Reading swaps in a minibinder against an Enterococcus beta-propeller

The target is a six-bladed beta-propeller from Enterococcus, possibly one domain of a larger protein: MSDFLIQEKPFGSSPKTIVKDHNGQPLYLLTGRLGDLGSRLTLYDMNGRSIAYIKKDRLAFVRRFEIYENDKKVGTMQHFLNWPNDFYYISQLHWMAHGNIYQHEYRVNHFTNQIMRMSKTRLMMGDHYQLQVNDDRNAAKCICIASVLDYWSYNRERSQPTYYNEVLDIT

The starting design is a 65-residue minibinder: DDFDFIFDGVGGSEETIDNLKELGELVKKLFSNGGLSEEIVKRIYELPPKLIEADDKAEEKLKEQ

Structure prediction before any mutation:
């Protein structure tokens, strides 16, 4: 089990995010953008090697992201539920990510077994997400998943989600 | 009572809407029980494959047009 720290949107418009260990030492660099078809968010080790990435699968029909590790597709992440709680399903891995944007807490499970827990923490250099990854072999996949959760949470807080509320009004 | 679902399948079938509603209710139970129930999780896992299949079929029809 390993703990990772990801700084929540630091100082400007830079798309780069440093992933640190529990001591604050840099382990990975997360760079790039999600949003446009063909864009990707890539995880690099500190030697500059690309070890994993996540990208949007197609234009518009479902928020669907493909996860690659060592240049192989390892899963497809789809966002199904936005309110009152978030729910994502990750195909191929058969993981689910669920949580609450306003409480800044997400969990990733394989059935009842926890894979990762993501929570917000306050540090001297600003707000960070802490990732508790139960099996270090899943670290790269978990960091990619967390980056999608953080990215989408950030965009939702800055955007009005009116379109989604109007599409599925269930009374 | 109301749910905000992320499903962009135009003209979603009544079955797809029912599956999304069921998913929403099951996810609520995950949060209200303080832990993961094996029964709730098993039923949750039955729904995403159906929703994914429906979305894939809708996208295929759009590409054929």
């Amino acid at each position: 089990m390993s703990d990772f720290l990801i700084q929540e949107k630091p100082f400007g418009s830079s798309p780069k995010t440093i992933v640190k260990d529990h001591n604050g030492q840099p382990l990975y660099l997360l760079t790039g953008r999600l949003g446009d078809l063909g864009s990707r968010l890539t995880l690099y080790d500190m030697n500059g090697r690309s070890i994993a990435y996540i990208k949007k699968d197609r234009l518009a029909f479902v928020r669907r992201f493909e996860i690659y590790e060592n240049d192989k597709k390892v899963g497809t992440m789809q966002h199904f539920l936005n309110w009152p709680n978030d729910f994502y399903y990750i195909s191929q891995l058969h993981w689910m990510a669920h949580g609450n944007i306003y409480q800044h807490e997400y969990r990733v499970n394989h059935f009842t077994n926890q894979i990762m827990r993501m929570s917000k923490t306050r540090l001297m250099m600003g707000d960070h997400y802490q990732l508790q990854v139960n099996d270090d072999r899943n670290a790269a996949k978990c960091i990619c998943i967390a980056s999608v959760l953080d990215y989408w949470s950030y965009n939702r807080e800055r955007s009005q989600p009116t379109y989604y509320n109007e599409v599925l009004d269930i009374t | 009572d109301d749910f905000d679902f992320i499903f962009d399948g135009v003209g979603g079938s009544e079955e797809t809407i029912d599956n999304l509603k069921e998913l929403g209710e099951l996810v609520k139970k995950l949060f209200s029980n303080g832990g993961l129930s094996e029964e709730i999780v098993k039923r949750i896992y039955e729904l995403p494959p159906k929703l994914i299949e429906a979305d894939d079929k809708a996208e295929e029809k759009l590409k054929e047009q």

The site is mostly beta-sheet. A short binder strand pairs with the target's backbone at Phe80, Asn82 and Trp83, while two binder helices cover the target's Phe80, Phe87, Tyr89 and Met96. Target loops flank this surface, with Phe61 and Val62 at one end, near Arg64, and Phe111 and Thr112 at the other.

All structures and outcomes here are computed, and none comes from an assay. Each candidate is made from the best design so far, the incumbent, and compared with it. Swaps always refer to the binder.

If D2K/F3Y/F5P is introduced, binding is predicted to stay about the same. In and around the binder's strand, Tyr3 gives up the old contact with target Pro84, and Pro5 trades target Leu81 and Leu168 for Phe61. The pose shifts, and binder Asp4 loses its backbone hydrogen bonds to the target. This end of the binder apparently tolerates some rearrangement. The starting design stays.

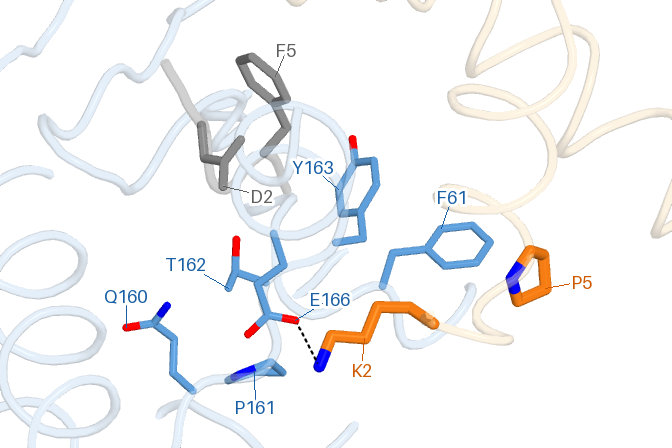
F5P and D2K near target Phe61 and Tyr163, with the old binder laid onto the new pose, old side chains gray, new ones orange and target residues blue. Throughout, dashed lines are the polar contacts of just the one model drawn; some don't hold up in repeat predictions, and the text doesn't count them.

What D2K/I6D/K21E produces is essentially unaltered predicted binding. In the strand, Ile6 packs against the target's Arg63, His79, Phe80 and Asn82. Asp6 touches less, but keeps the backbone bond to Phe80 and adds a hydrogen bond to His79, perhaps an even exchange. The other two positions contribute little contact, and nothing is carried forward.

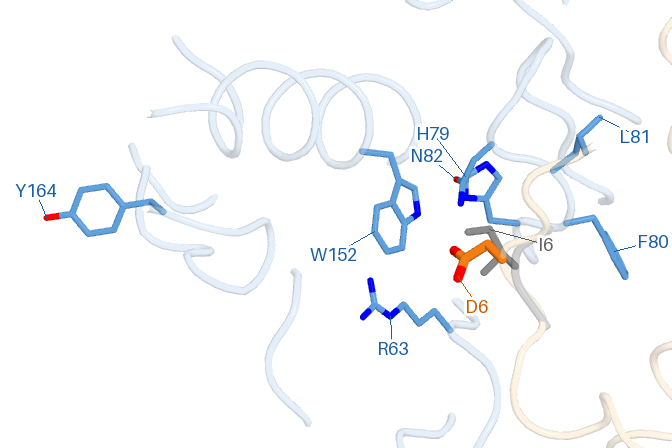
I6D beside target Arg63, His79 and Phe80.

Once I6A/D8V/L23V is made, the predicted interaction is preserved at the incumbent's level. Ala6 keeps the strand's backbone bond and most of its neighbors, suggesting that bulk is dispensable here. In the first helix, the shorter Val23 still reaches target Phe87 but no longer Phe80, while Val8 makes no steady contact. The incumbent is unchanged.

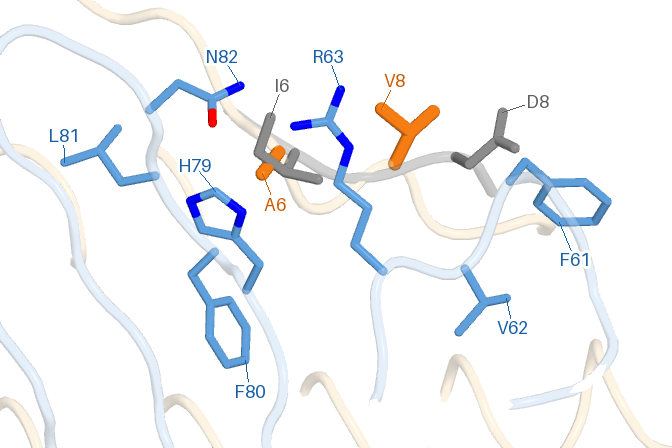
I6A and D8V with target Phe61, Val62, His79 and Phe80.

As a variant of the incumbent, D2N/F3L/L23H is predicted to be a far weaker binder. His23 also loses target Phe80, but unlike valine it brings a polar ring to a hydrophobic patch, a plausible cost. Leu3 leaves target Pro84 and the pose shifts, so the blame cannot be pinned on one swap. The candidate is dropped.

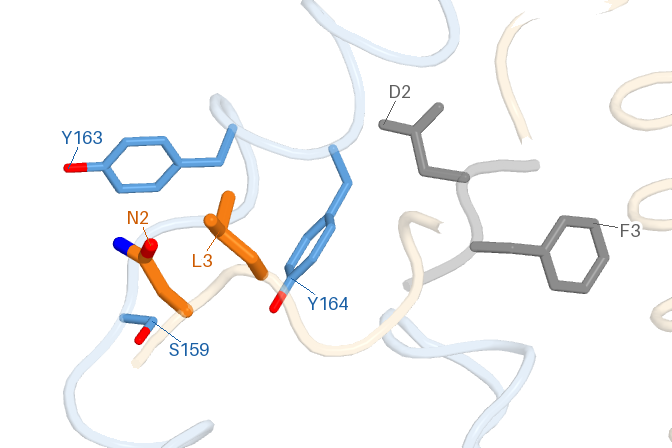
F3L and D2N near target Tyr163 and Tyr164, with the old binder laid onto the new pose.

With D4Q/D8I/L30M/V41F, binding is expected to weaken greatly. Gln4 keeps the strand pairing but loses aspartate's additional hydrogen bond to target Asn82. In the second helix, the bulky Phe41 loses target Phe111, and binder Leu36 comes away from target Asn109 and Thr112, which may reflect crowding. Ile8 and Met30 add packing, yet the set is discarded.

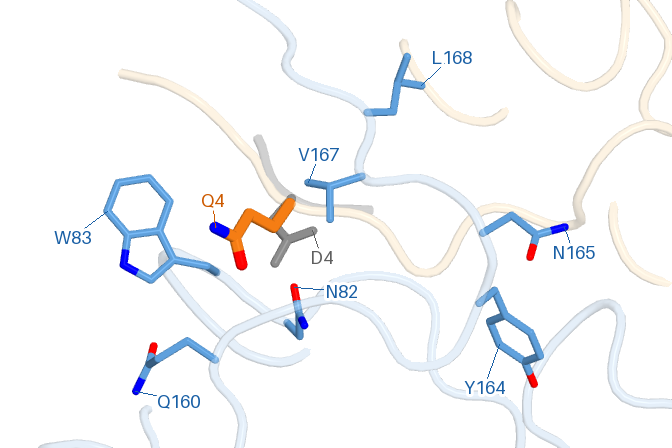
D4Q beside target Asn82 and Trp83.

D2N/F5W/I6Q leaves predicted binding about where it was. Trp5 moves from target Leu81 to Tyr163, and Gln6 retains only target His79, losing the backbone bond to Phe80. Binder Asp4 loses its backbone pairing too. The contacts do not explain why this costs so little, and the incumbent stays.

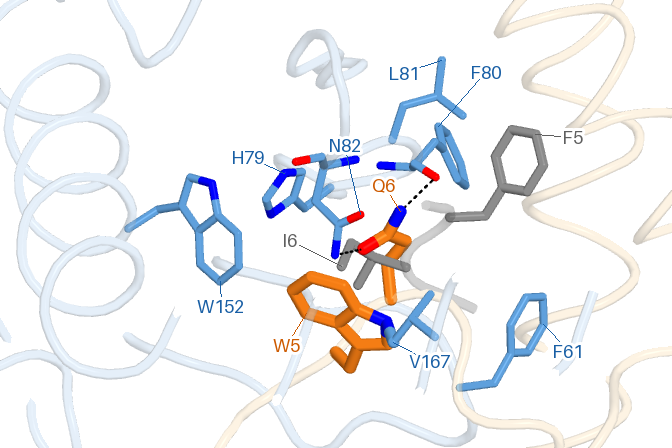
I6Q and F5W with target His79, Phe80 and Leu81.

Once D8K/E14P/P48A/D55N is made, the modelled interaction is strengthened. Lys8 only grazes the target, Pro14 makes no steady contact, and Ala48 packs on target Tyr89 as proline did. Asn55 loosens its contact with target Val62, while binder Glu59 gains a salt bridge to target Arg64. Removing a nearby negative charge may favor that bridge, and removing a mid-helix proline may steady the second helix, but no swap is isolated. All four enter the new incumbent.

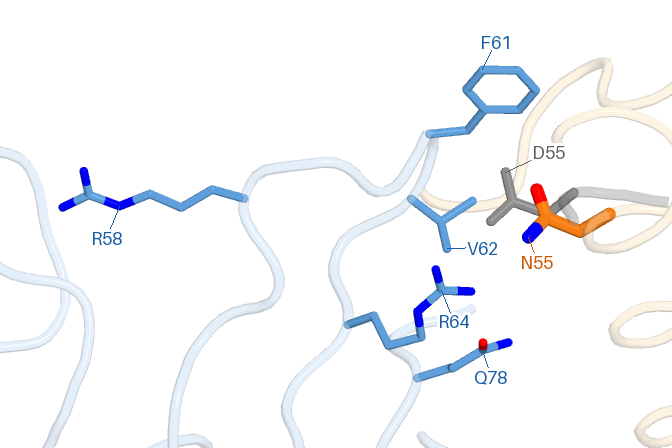
D55N near target Phe61, Val62 and Arg64.

F7H/Y45F/N55K/L62A is predicted to be a weaker binder than this incumbent. In the second helix, Phe45 keeps tyrosine's packing but, lacking the hydroxyl, loses the hydrogen bonds to the target backbone at His94 and Phe111. His7 gives up target Val62 and Phe80, Ala62 scarcely reaches target Phe61, and Lys55 puts a positive charge near target Arg64. Any of these could contribute, and none is kept.

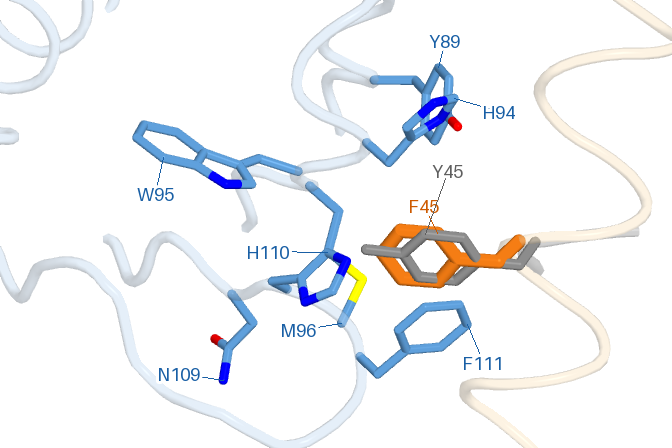
Y45F among target Tyr89, His94, Met96 and Phe111.

If D56N alone is introduced, predicted binding holds about steady. The salt bridge from this helical position to target Arg64 becomes a hydrogen bond, so the charge appears optional. The pose shifts and binder Asp4 again loses its backbone pairing without an evident penalty. Asp56 stays.

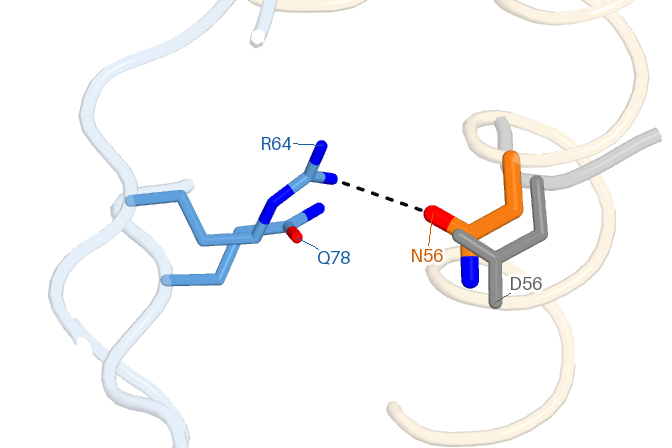
D56N with target Arg64 and Gln78.

What V10S/L23A/I52F/E59H produces is far weaker predicted binding. Ala23 no longer reaches target Phe87, and His59 loses glutamate's salt bridge to target Arg64 and its hydrogen bond to the Phe61 backbone. Phe52 retains isoleucine's partners, and Ser10 makes no steady contact. Thinner packing and lost polar contacts may both matter in this shifted pose. The incumbent stands.

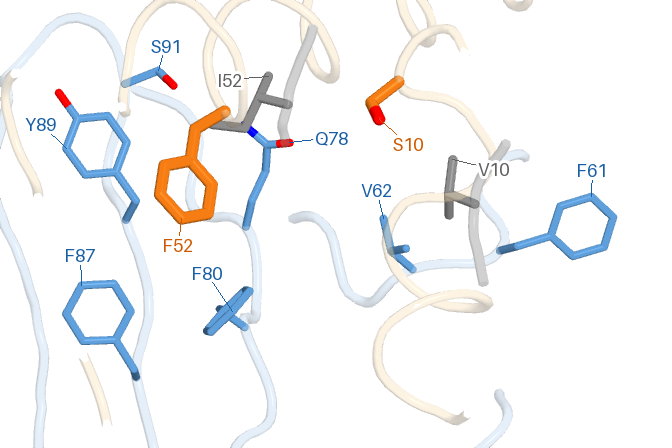
I52F and V10S with target Phe61, Gln78, Phe80 and Tyr89.

Once F3Y/Y45K/E59Q is made, the predicted interaction is undermined. Tyr3 packs as phenylalanine did. Lys45, however, touches only target His94, giving up Tyr89, Met96, Phe111 and the backbone hydrogen bonds; a flexible, charged chain seems a poor substitute for a ring here. Neutral Gln59 also loses the bridge to target Arg64. These swaps are left behind.

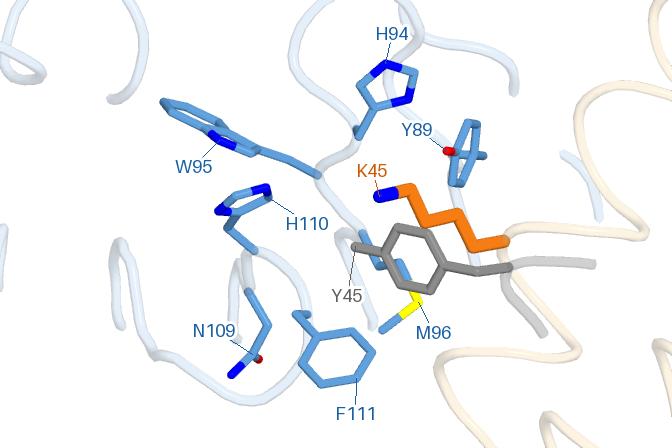
Y45K among target Tyr89, His94, Met96 and Phe111.

As a variant of the incumbent, I6S is predicted to be a stronger binder. Serine keeps the backbone pairing with target Phe80 and adds hydrogen bonds to His79 and to the backbone of His79 and Phe80. A small hydroxyl side chain seems well placed along this exposed strand edge. The gain comes even though binder Glu59 loses its salt bridge. This single swap earns the credit and joins the incumbent.

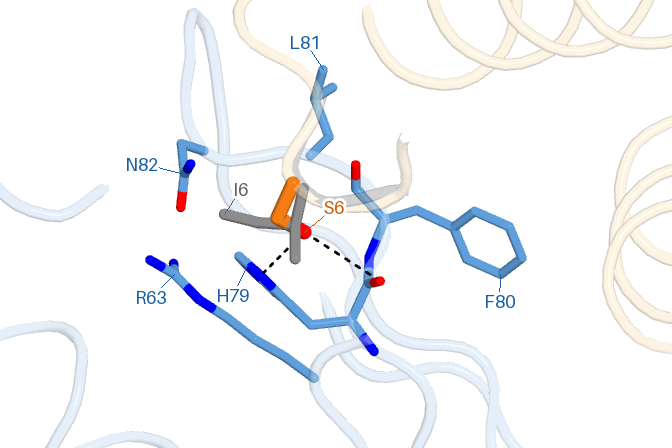
I6S beside target His79 and Phe80.

With L36F/E38N/Y45F/I52L, binding is expected to weaken. Phe36, in the loop between the helices, adds packing on target Met96 and Asn109, Leu52 trades target Phe80 for Tyr89, and Asn38 stays marginal. Phe45 again forfeits the hydrogen bonds to the target backbone. That recurrence points to the tyrosine hydroxyl, though it is never tested alone. The candidate is set aside.

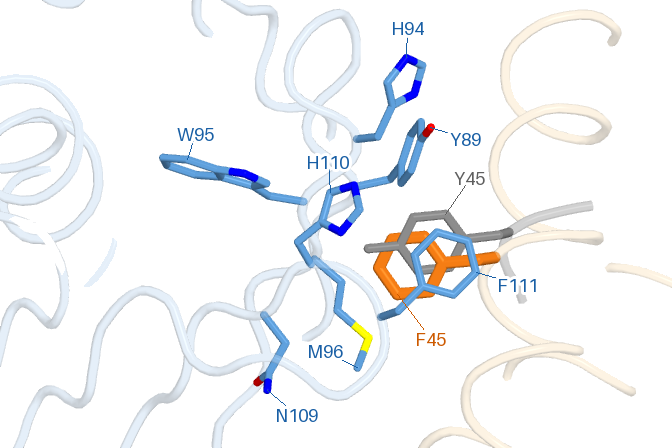
Y45F with target His94, Asn109 and Phe111.

S6E/E59I/K63Y also produces weaker predicted binding. Glu6 packs on target Arg63 but loses serine's hydrogen bonds and the strand pairing with Phe80, perhaps because its polar end sits too far out. Near the binder's C-terminus, Ile59 and Tyr63 both leave target Phe61 for Leu59 and give up hydrogen bonds to that loop's backbone. The incumbent keeps its place.

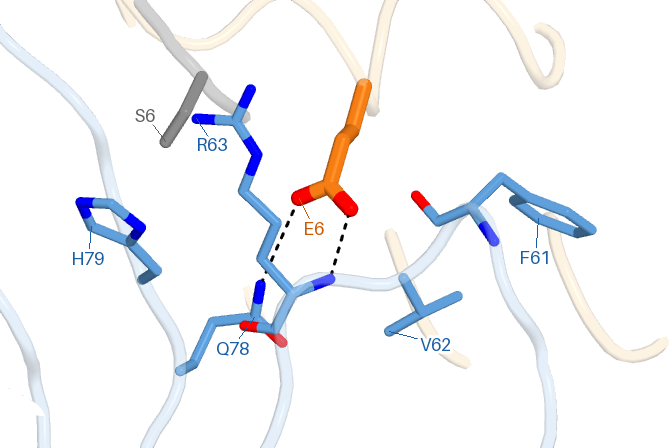
S6E near target Arg63 and His79, with the old binder laid onto the new pose.

Once F3L/F5L/F7M/N55I is made, the modelled interaction is weakened. The three phenylalanines in and around the strand collectively touch target Val62, Gln78, Phe80, Leu81 and Pro84, whereas their replacements hardly touch anything. Hydrophobicity alone seems not to reproduce their fit. Ile55 gains packing on target Val62 and Gln78, but the set is dropped.

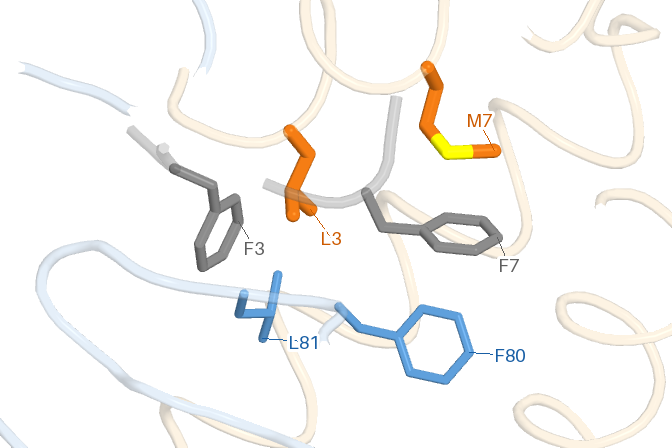
F7M and F3L near target Phe80 and Leu81, with the old binder laid onto the new pose.

D2E/V27I/N55E is predicted to be a far weaker binder. Ile27, in the first helix, has the same target partners as valine, Leu81 and Phe87. Glu55 packs on target Phe61 and Val62, and Glu2 makes no steady contact. Binder Ser6 loses its bond to target His79. Crowding at 27 or renewed negative charge at 55 could be responsible, but the contacts do not account for so large a drop. Nothing is kept.

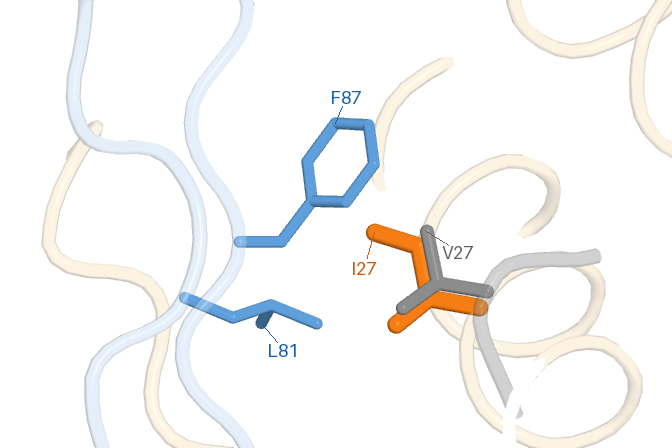
V27I against target Leu81 and Phe87.

If L30V alone is introduced, predicted binding falls sharply. In the incumbent, Leu30 reaches from the first helix to target Met96 and His98, while the shorter valine only brushes His98. Binder Ser6 and Phe7 also lose hydrogen bonds to the backbone of target Phe80. Leucine's reach and better helix propensity may help seat the whole binder, so Leu30 stays.

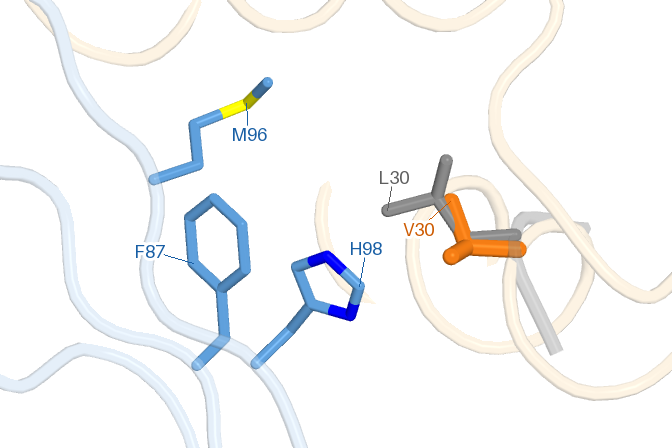
L30V with target Phe87, Met96 and His98.

What S6D/K8P/F31I produces is tighter predicted binding. Asp6 keeps the hydrogen bond to target His79 and the pairing with Phe80, and now bonds to the Arg63 backbone. Pro8 packs on target Phe61 and Val62, where lysine had no steady contact, and may stiffen the binder's loop. Ile31 keeps target Asn85 and Gly99 but loses His98. Aspartate at 6 came without a gain earlier, so its value may depend on context. All three swaps are carried forward.

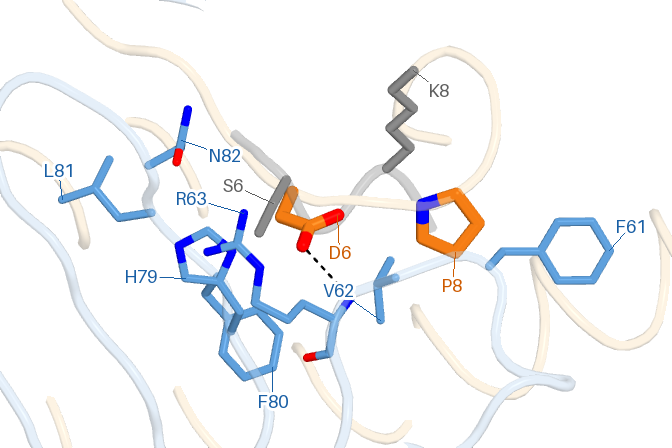
S6D and K8P with target Phe61, Val62, Arg63 and His79.

Once D4N/F7W/V27I/E59Q is made, the predicted interaction is severely undermined. Asn4 pairs with target Leu81 instead of Asn82 and Trp83, suggesting a slipped strand. Ile27 keeps only target Phe87, Gln59 loses the bridge to target Arg64, and Trp7 finds no steady contact. The causes cannot be separated, and the incumbent remains.

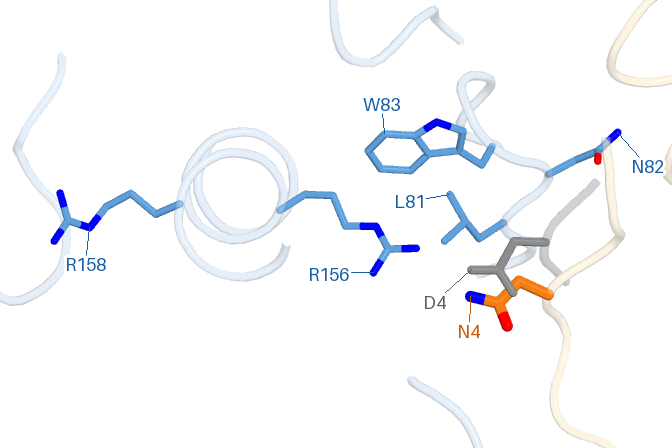
D4N near target Leu81, Asn82 and Trp83.

The best design overall differs from the start by I6D/D8P/E14P/F31I/P48A/D55N. It is predicted to bind far better, with a confidently modelled interface: DDFDFDFPGVGGSPETIDNLKELGELVKKLISNGGLSEEIVKRIYELAPKLIEANDKAEEKLKEQ

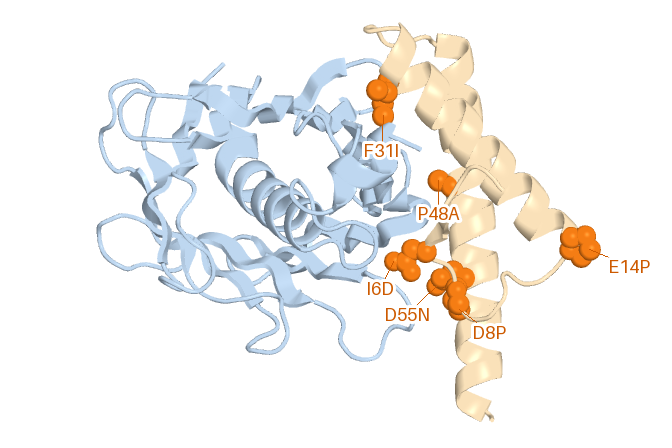
The whole final complex, with the target pale blue, the binder pale orange and side chains that differ from the start as orange spheres.

The predictions favor a binder that covers the target's sheet with well-fitted hydrophobic side chains. Binder Leu23 and Val27 cover the patch of target Phe80, Leu81 and Phe87, while Leu30, Val41 and Ile44 meet target Met96. Tyr45 combines ring packing with hydrogen bonds to the target backbone at His94 and Phe111. Along the target's strand edge, the favored residues are Asp4, phenylalanines at binder positions 3, 5 and 7, and a short hydrogen-bonding serine or aspartate at 6. The target's Phe61 to Arg64 stretch is met by binder Pro8, a neutral Asn55 and an acidic Glu59.

The clearest thing to avoid is shortening Leu30 to valine. The predictions also disfavor replacing Asp4, Phe7, Tyr45 or Glu59, enlarging Val27 or Val41, placing histidine or alanine at 23, and putting a long charged side chain at 6 or 55. Those warnings come from grouped swaps, so they are less certain than the lessons of I6S and L30V.